# Fitting a minibinder to a charged site on a flavin reductase

This site on a flavin reductase from Leptolinea sp. poses a problem of mixed chemistry. Lysines and arginines lie among a few acidic groups and patches of methionine, valine and tyrosine. A binder, here 91 residues long, must satisfy the charges while covering the nonpolar surface.

Target sequence: MKNMKIDPENLKLAMRNWTTGVCILCVQHECYHHGMTVNSFSSVSLDPPLITVTLQNDSHTRSLVNSSGFFSISILNSSQQIIAEIFSQKVRAEKDRFKDIKTVELPEGMKAIQDALSILVCKVYNPVVFQNSTLYIAEVMRILDGTNEKPLVYHNREYKNL

Starting binder: GIEDLTMEEYIETLRELAELAREAREAGDLAALEALFDEADDYSLAMIDHAIEHGEVDLELFAEIHSAVYGDDDGDFDSYIAVEALVRRRQ

All structures and outcomes here come from computation, not measurement. Each variant is built on the baseline, the best design up to that point, and compared with it. Residues belong to the binder unless marked as the target's.

## p.Thr13Val + p.Gly71His + p.Asp73Asn + p.Ile81Ala

Q: What follows from these swaps to the starting design?

A: Predicted affinity falls sharply, and the variant cannot be placed reliably on the target. In the baseline, Thr13 makes no lasting contact, while Gly71 hydrogen-bonds through its backbone to target Lys90 and Asp73 forms a salt bridge with it. Ile81 rests against target Tyr154, Glu158 and Tyr159. Asparagine removes a charge and alanine removes nonpolar bulk, so either could contribute. The starting design stays.

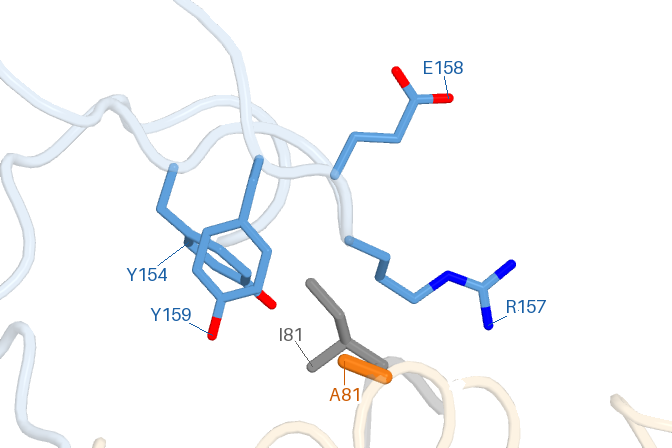
The swap p.Ile81Ala, overlaid on the baseline pose near target Tyr154, Arg157, Glu158 and Tyr159, with the old side chain gray, the new one orange and target residues blue. In every panel, a dashed line is a polar contact in that particular model; the description keeps to bonds found in a majority of the models.

## p.Glu60Trp + p.Ser67Glu + p.Tyr70Glu + p.Arg89Met

Q: How does rearranging charges, mostly along helix 3, turn out?

A: It brings a large fall in predicted affinity, with no dependable pose. Tryptophan cannot keep Glu60's salt bridge to target Arg157, nor methionine Arg89's to target Glu85. Ser67 only grazes target Lys12, but Tyr70 lies against target Lys90 and Val91, and glutamate is probably a poor cover for valine. The baseline stands.

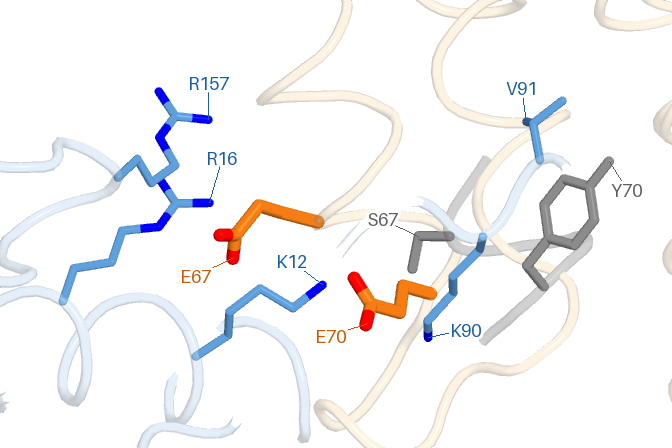
The swaps p.Tyr70Glu + p.Ser67Glu, overlaid on the baseline pose near target Lys12, Lys90 and Val91.

## p.Asp76Met + p.Ala82Arg

Q: What do longer side chains at these positions do?

A: Predicted affinity falls steeply, and no trustworthy complex emerges. Asp76, in the loop before helix 4, touches target Met15 and bonds through its backbone to target Tyr154. Ala82 just reaches target Ser88 and Gln89. Together the swaps make the binder less negative beside a basic surface, which may matter. This pair is set aside.

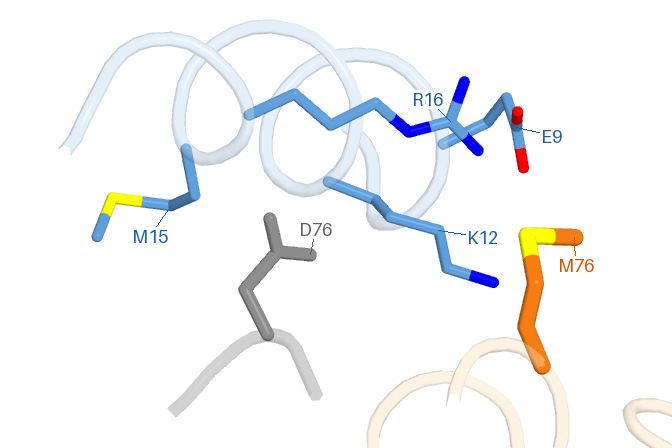
The swap p.Asp76Met, overlaid on the baseline pose near target Lys12, Met15 and Arg16.

## p.Tyr70Met + p.Leu86Phe

Q: What happens when an aromatic ring leaves helix 3 and another enters helix 4?

A: Predicted affinity falls a long way, leaving the pose uncertain. Tyr70 and Leu86 both contact target Val91, with Tyr70 also on target Lys90 and Leu86 on target Gln89. Both replacements are hydrophobic, so shape may matter here beyond greasiness. Neither is kept.

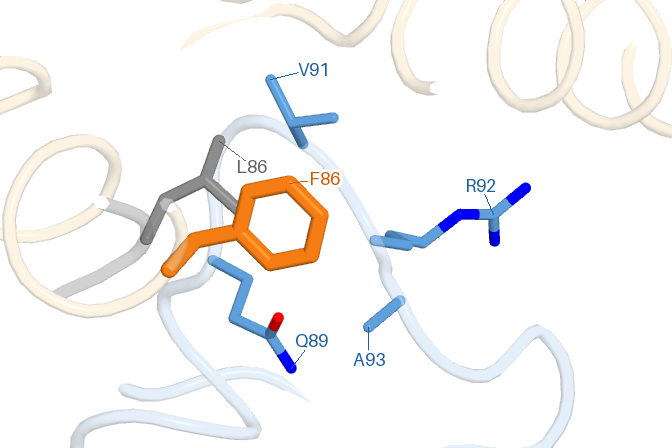
The swap p.Leu86Phe, with target Gln89, Val91, Arg92 and Ala93.

## p.Glu34Lys + p.Leu45Arg + p.Asp76Asn + p.Ala82Asp

Q: How does the binder fare with helix 2 more positive and these other charges altered?

A: Predicted affinity falls heavily, without a reliable pose. Lysine puts a like charge where Glu34 pairs with target Arg92, and arginine puts a charge where Leu45 covers target Val91 and Ala93. Both look unfavorable, but their effects cannot be separated from the swaps at 76 and 82. The baseline is unchanged.

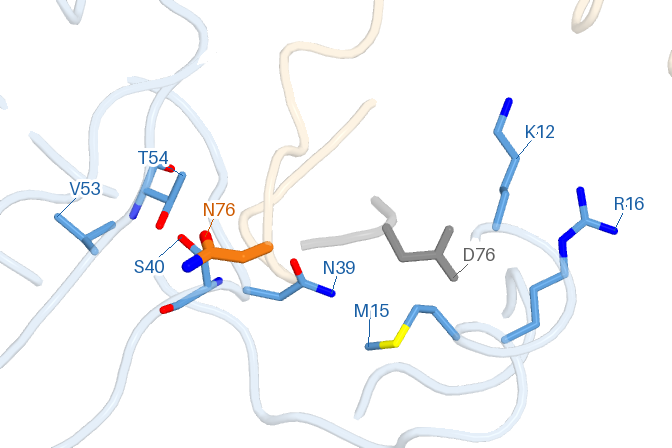
The swap p.Asp76Asn, overlaid on the baseline pose near target Met15, Arg16 and Asn39.

## p.Ser79Asp + p.Ala82Arg

Q: What comes of placing opposite charges a turn apart on helix 4?

A: Predicted affinity rises. Ser79 has no lasting contact, whereas Asp79 forms a salt bridge with target Lys90. Arg82 reaches farther than alanine, hydrogen-bonding to the backbone of target Ser88 and, through its own backbone, to target Gln89. It also lies against target Lys90, a like charge that Asp79 may offset. That could explain why Arg82 fares differently here than alongside Met76.

Elsewhere, Asp78 gains a backbone bond to target Tyr154, while Asp41 loses its bond to target Arg92's backbone and Asp74 leaves target Thr54. This variant becomes the baseline.

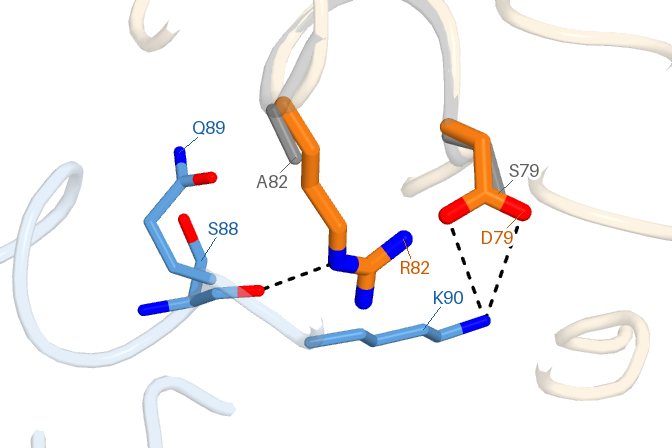
The swaps p.Ala82Arg + p.Ser79Asp, with target Ser88, Gln89 and Lys90.

## p.Asp76Glu + p.Tyr80Gln + p.Arg82Glu + p.Arg88Lys

Q: What is the effect of these polar replacements in the loop and helix 4?

A: Predicted affinity falls greatly, and the binder shifts. Glu76 reaches target Met15, which Asp76 no longer does in this baseline. However, Gln80 loses tyrosine's contact with target Arg157, and Lys88 does not maintain the salt bridge to target Glu85. Glu82 touches target Ser88 without arginine's hydrogen bonds. The losses seem to outweigh the gain, and the variant is dropped.

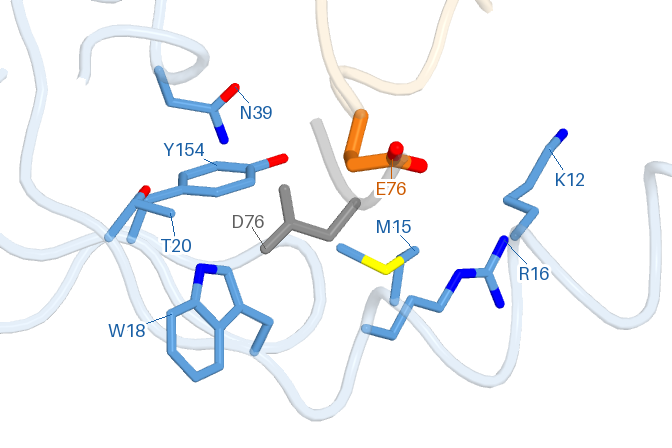
The swap p.Asp76Glu, with target Met15, Asn39 and Tyr154.

## p.Asp41Arg + p.Ser44Val + p.Tyr70Phe + p.Arg89Tyr

Q: What results from a charge reversal combined with more hydrophobic side chains?

A: A steep fall in predicted affinity results, with no credible pose. Asp41 sits against target Val91 and pairs with target Arg92, which arginine would probably repel. Ser44 and Arg89 make only marginal contacts in this baseline, and Phe70 keeps tyrosine's ring without its hydroxyl. The reversal is a likely but unproven cause. Nothing carries forward.

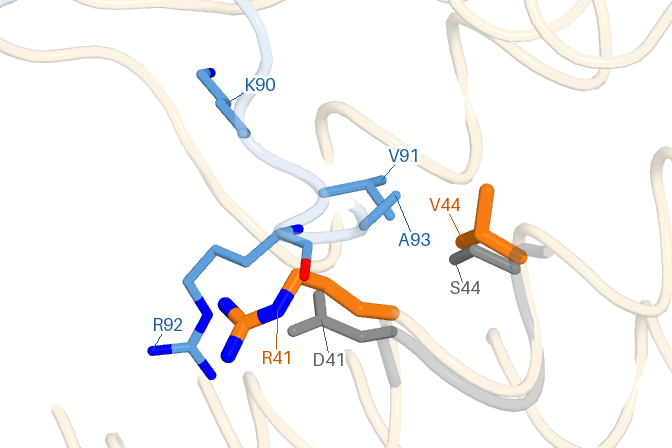
The swaps p.Asp41Arg + p.Ser44Val, overlaid on the baseline pose near target Val91 and Arg92.

## p.Phe37Ser + p.Asp73Pro + p.Tyr80Asn + p.Ala85Leu

Q: How do a loop proline and these changes in size play out?

A: Predicted affinity falls far, and the pose is unresolved. Proline removes Asp73's salt bridge to target Lys90 and restricts the loop. Asparagine lacks the ring that Tyr80 lays on target Arg157, and leucine might crowd target Glu85. Phe37 hardly contacts the target, though it could support the fold. The baseline holds.

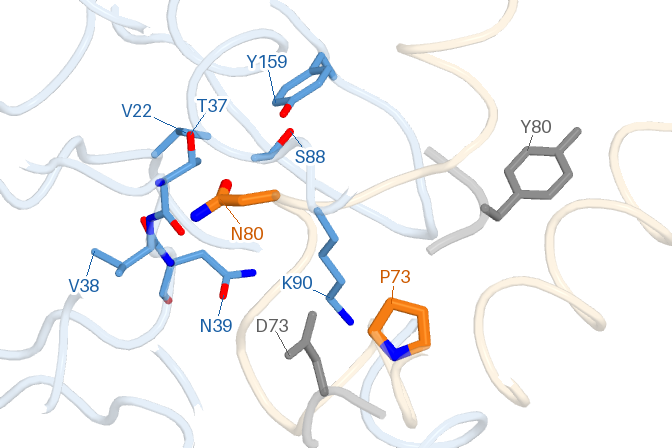
The swaps p.Asp73Pro + p.Tyr80Asn, overlaid on the baseline pose near target Asn39, Ser88, Lys90 and Tyr159.

## p.Gly75Trp + p.Arg82His

Q: What do rings at 75 and 82 bring?

A: Predicted affinity falls markedly, and the pose moves. Trp75, replacing a glycine with no steady contact, merely brushes target Leu11 and Gln56. His82 keeps the bond to target Ser88's backbone but loses target Gln89 and Lys90. Helix 2 gains contacts, yet Phe77 leaves target Tyr159, and Asp78 and Ile81 lose their hold on target Tyr154. Loosening this aromatic patch may be the cost. Both swaps are discarded.

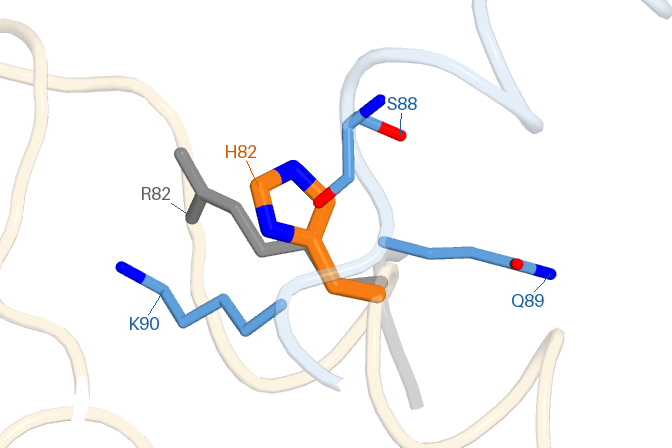
The swap p.Arg82His, with target Ser88, Gln89 and Lys90.

## p.Glu34Asp + p.His66Leu + p.Asp76Met + p.Asp78Glu

Q: What happens when acids change length and nonpolar residues enter at 66 and 76?

A: Predicted affinity rises. Asp34 keeps the salt bridge to target Arg92 and adds a backbone bond to it. Met76 settles against target Met15, a natural nonpolar partner, and bonds through its backbone to target Tyr154. The longer Glu78 stays paired with target Arg16 and Arg157 while adding side-chain packing on target Lys12 and Arg16.

Leu66 gives up histidine's contact with target Lys90, Leu45 leaves target Ala93, and Glu84 nears the like-charged target Glu85. No single swap can claim the gain, and Met76's earlier showing suggests that context matters. The whole set enters the baseline.

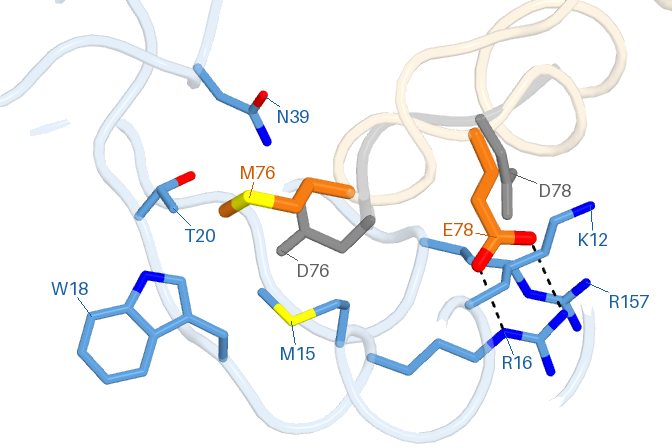
The swaps p.Asp78Glu + p.Asp76Met, with target Lys12, Met15, Arg16 and Arg157.

## p.Glu60Ala + p.Gly71Trp

Q: What follows from trimming an acid and enlarging a glycine?

A: Predicted affinity falls sharply, with no convincing pose. Alanine cannot pair with target Arg157 as Glu60 does. Tryptophan may disfavor the loop shape that lets Gly71 bond to target Lys90, since glycine allows unusual backbone angles. The baseline remains.

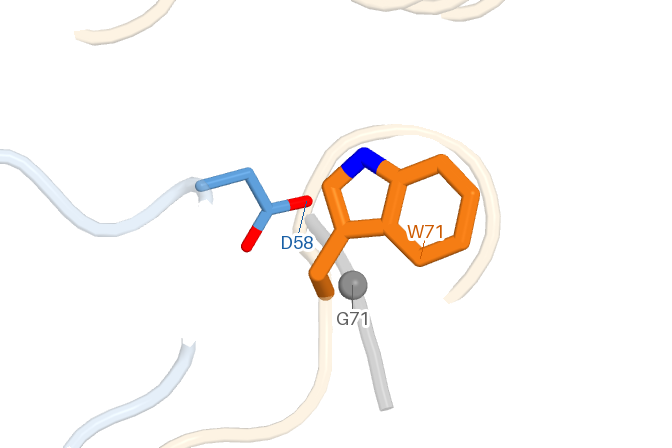
The swap p.Gly71Trp, with target Asp58.

## p.Asp34Ala + p.Asp38Ile + p.Asp72Tyr + p.Arg88Ala

Q: How does the binder respond when these charges become neutral?

A: Predicted affinity falls steeply, and its placement is unreliable. The swaps remove the groups that pair Asp34 and Asp38 with target Arg92, and Arg88 with target Glu85. Tyrosine might also disturb Asp72's backbone bond to target Gln56. Lost charge pairing is a plausible explanation, and none of the swaps is adopted.

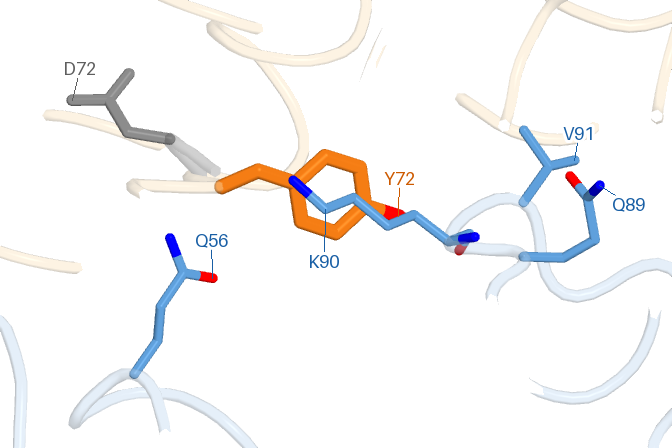
The swap p.Asp72Tyr, overlaid on the baseline pose near target Gln56, Gln89 and Lys90.

## p.Asp34Leu + p.Phe77Tyr + p.Asp79Leu + p.Arg82His

Q: What is the result of leucines for acids, an added hydroxyl and histidine at 82?

A: Predicted affinity takes a large fall, with no secure pose. The leucines cannot form salt bridges with target Arg92 and Lys90, and histidine lacks Arg82's reach. Phe77 nestles among target Thr37, Asn39, Ser88, Tyr154 and Tyr159, where a hydroxyl may not fit. The baseline is retained.

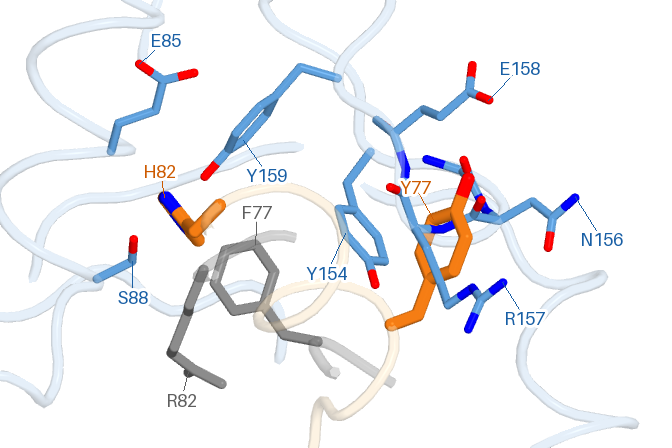
The swaps p.Arg82His + p.Phe77Tyr, overlaid on the baseline pose near target Ser88, Tyr154 and Tyr159.

## p.Glu60His + p.Tyr80Ile

Q: What happens when these partners of target Arg157 change together?

A: Predicted affinity falls greatly. Neither His60 nor Ile80 keeps a steady contact, so the salt bridge and the ring packing on that arginine both disappear. Met76 trades target Met15 for target Thr20 and Asn39, Phe77 leaves target Ser88, and Glu78 packs less on target Arg16. Leu45 regains target Ala93, apparently too little to compensate. The baseline stays.

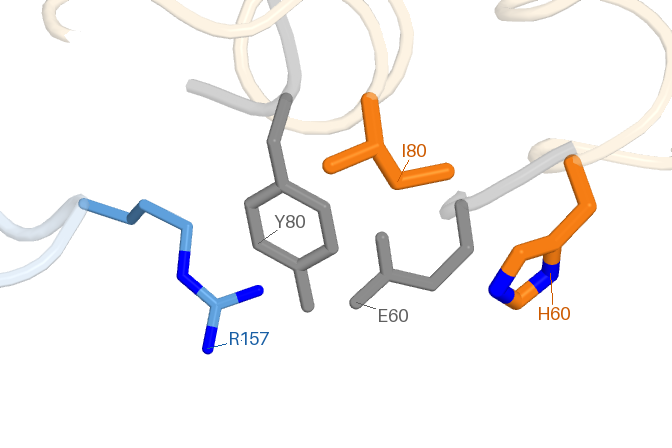
The swaps p.Tyr80Ile + p.Glu60His, with target Arg157.

## p.Asp41Asn + p.Glu60Lys

Q: What comes of neutralizing one acid and reversing another?

A: Predicted affinity falls heavily, and no reliable complex forms in the model. Asparagine resembles Asp41 in shape but lacks the charge that pairs with target Arg92. Lysine would face target Arg157 with a like charge. Either could be responsible, and neither is kept.

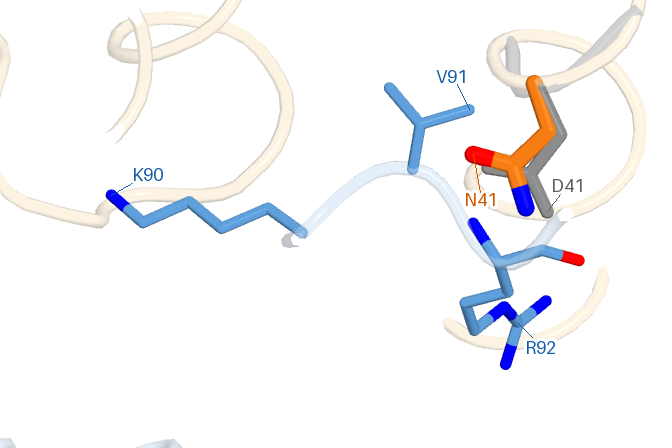
The swap p.Asp41Asn, overlaid on the baseline pose near target Lys90, Val91 and Arg92.

## The resulting design

The best design carries p.Glu34Asp + p.His66Leu + p.Asp76Met + p.Asp78Glu + p.Ser79Asp + p.Ala82Arg. Its predicted affinity is far above that of the start, and its interface is modelled with confidence.

Final binder: GIEDLTMEEYIETLRELAELAREAREAGDLAALDALFDEADDYSLAMIDHAIEHGEVDLELFAEILSAVYGDDDGMFEDYIRVEALVRRRQ

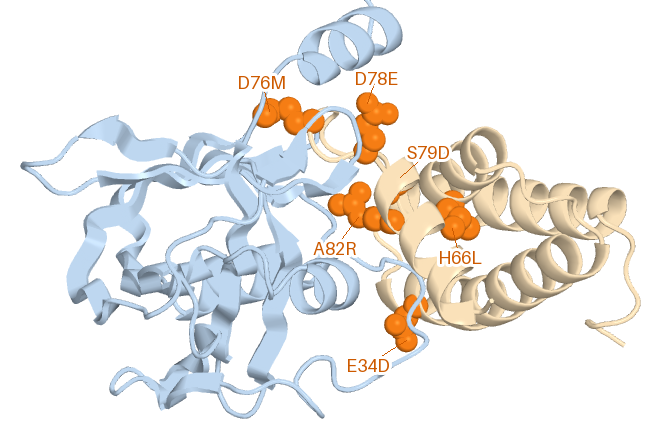
The whole final complex, with the target pale blue, the binder pale orange and side chains that differ from the start as orange spheres.

## What this target wants from a binder

The predictions favor acids facing the target's basic residues: Asp34, Asp38 and Asp41 at target Arg92, Glu60 at target Arg157, Glu78 at target Arg16 and Arg157, and Asp79 at target Lys90. Arg25 and Arg88 answer target Asp58 and Glu85. Arg82 supplies a long hydrogen-bond donor to target Ser88's backbone, apparently helped by Asp79 nearby.

They also favor well-fitted nonpolar surfaces: Phe77 and Ile81 against target Tyr154 and Tyr159, Met76 on target Met15, Tyr80's ring on target Arg157, and Leu45, Tyr70 and Leu86 around target Val91.

They disfavor neutralizing or reversing the paired acids, adding bulk at Gly71 or Gly75, and replacing Tyr70 or Tyr80. Because every variant combines swaps, these preferences for individual positions remain inferences.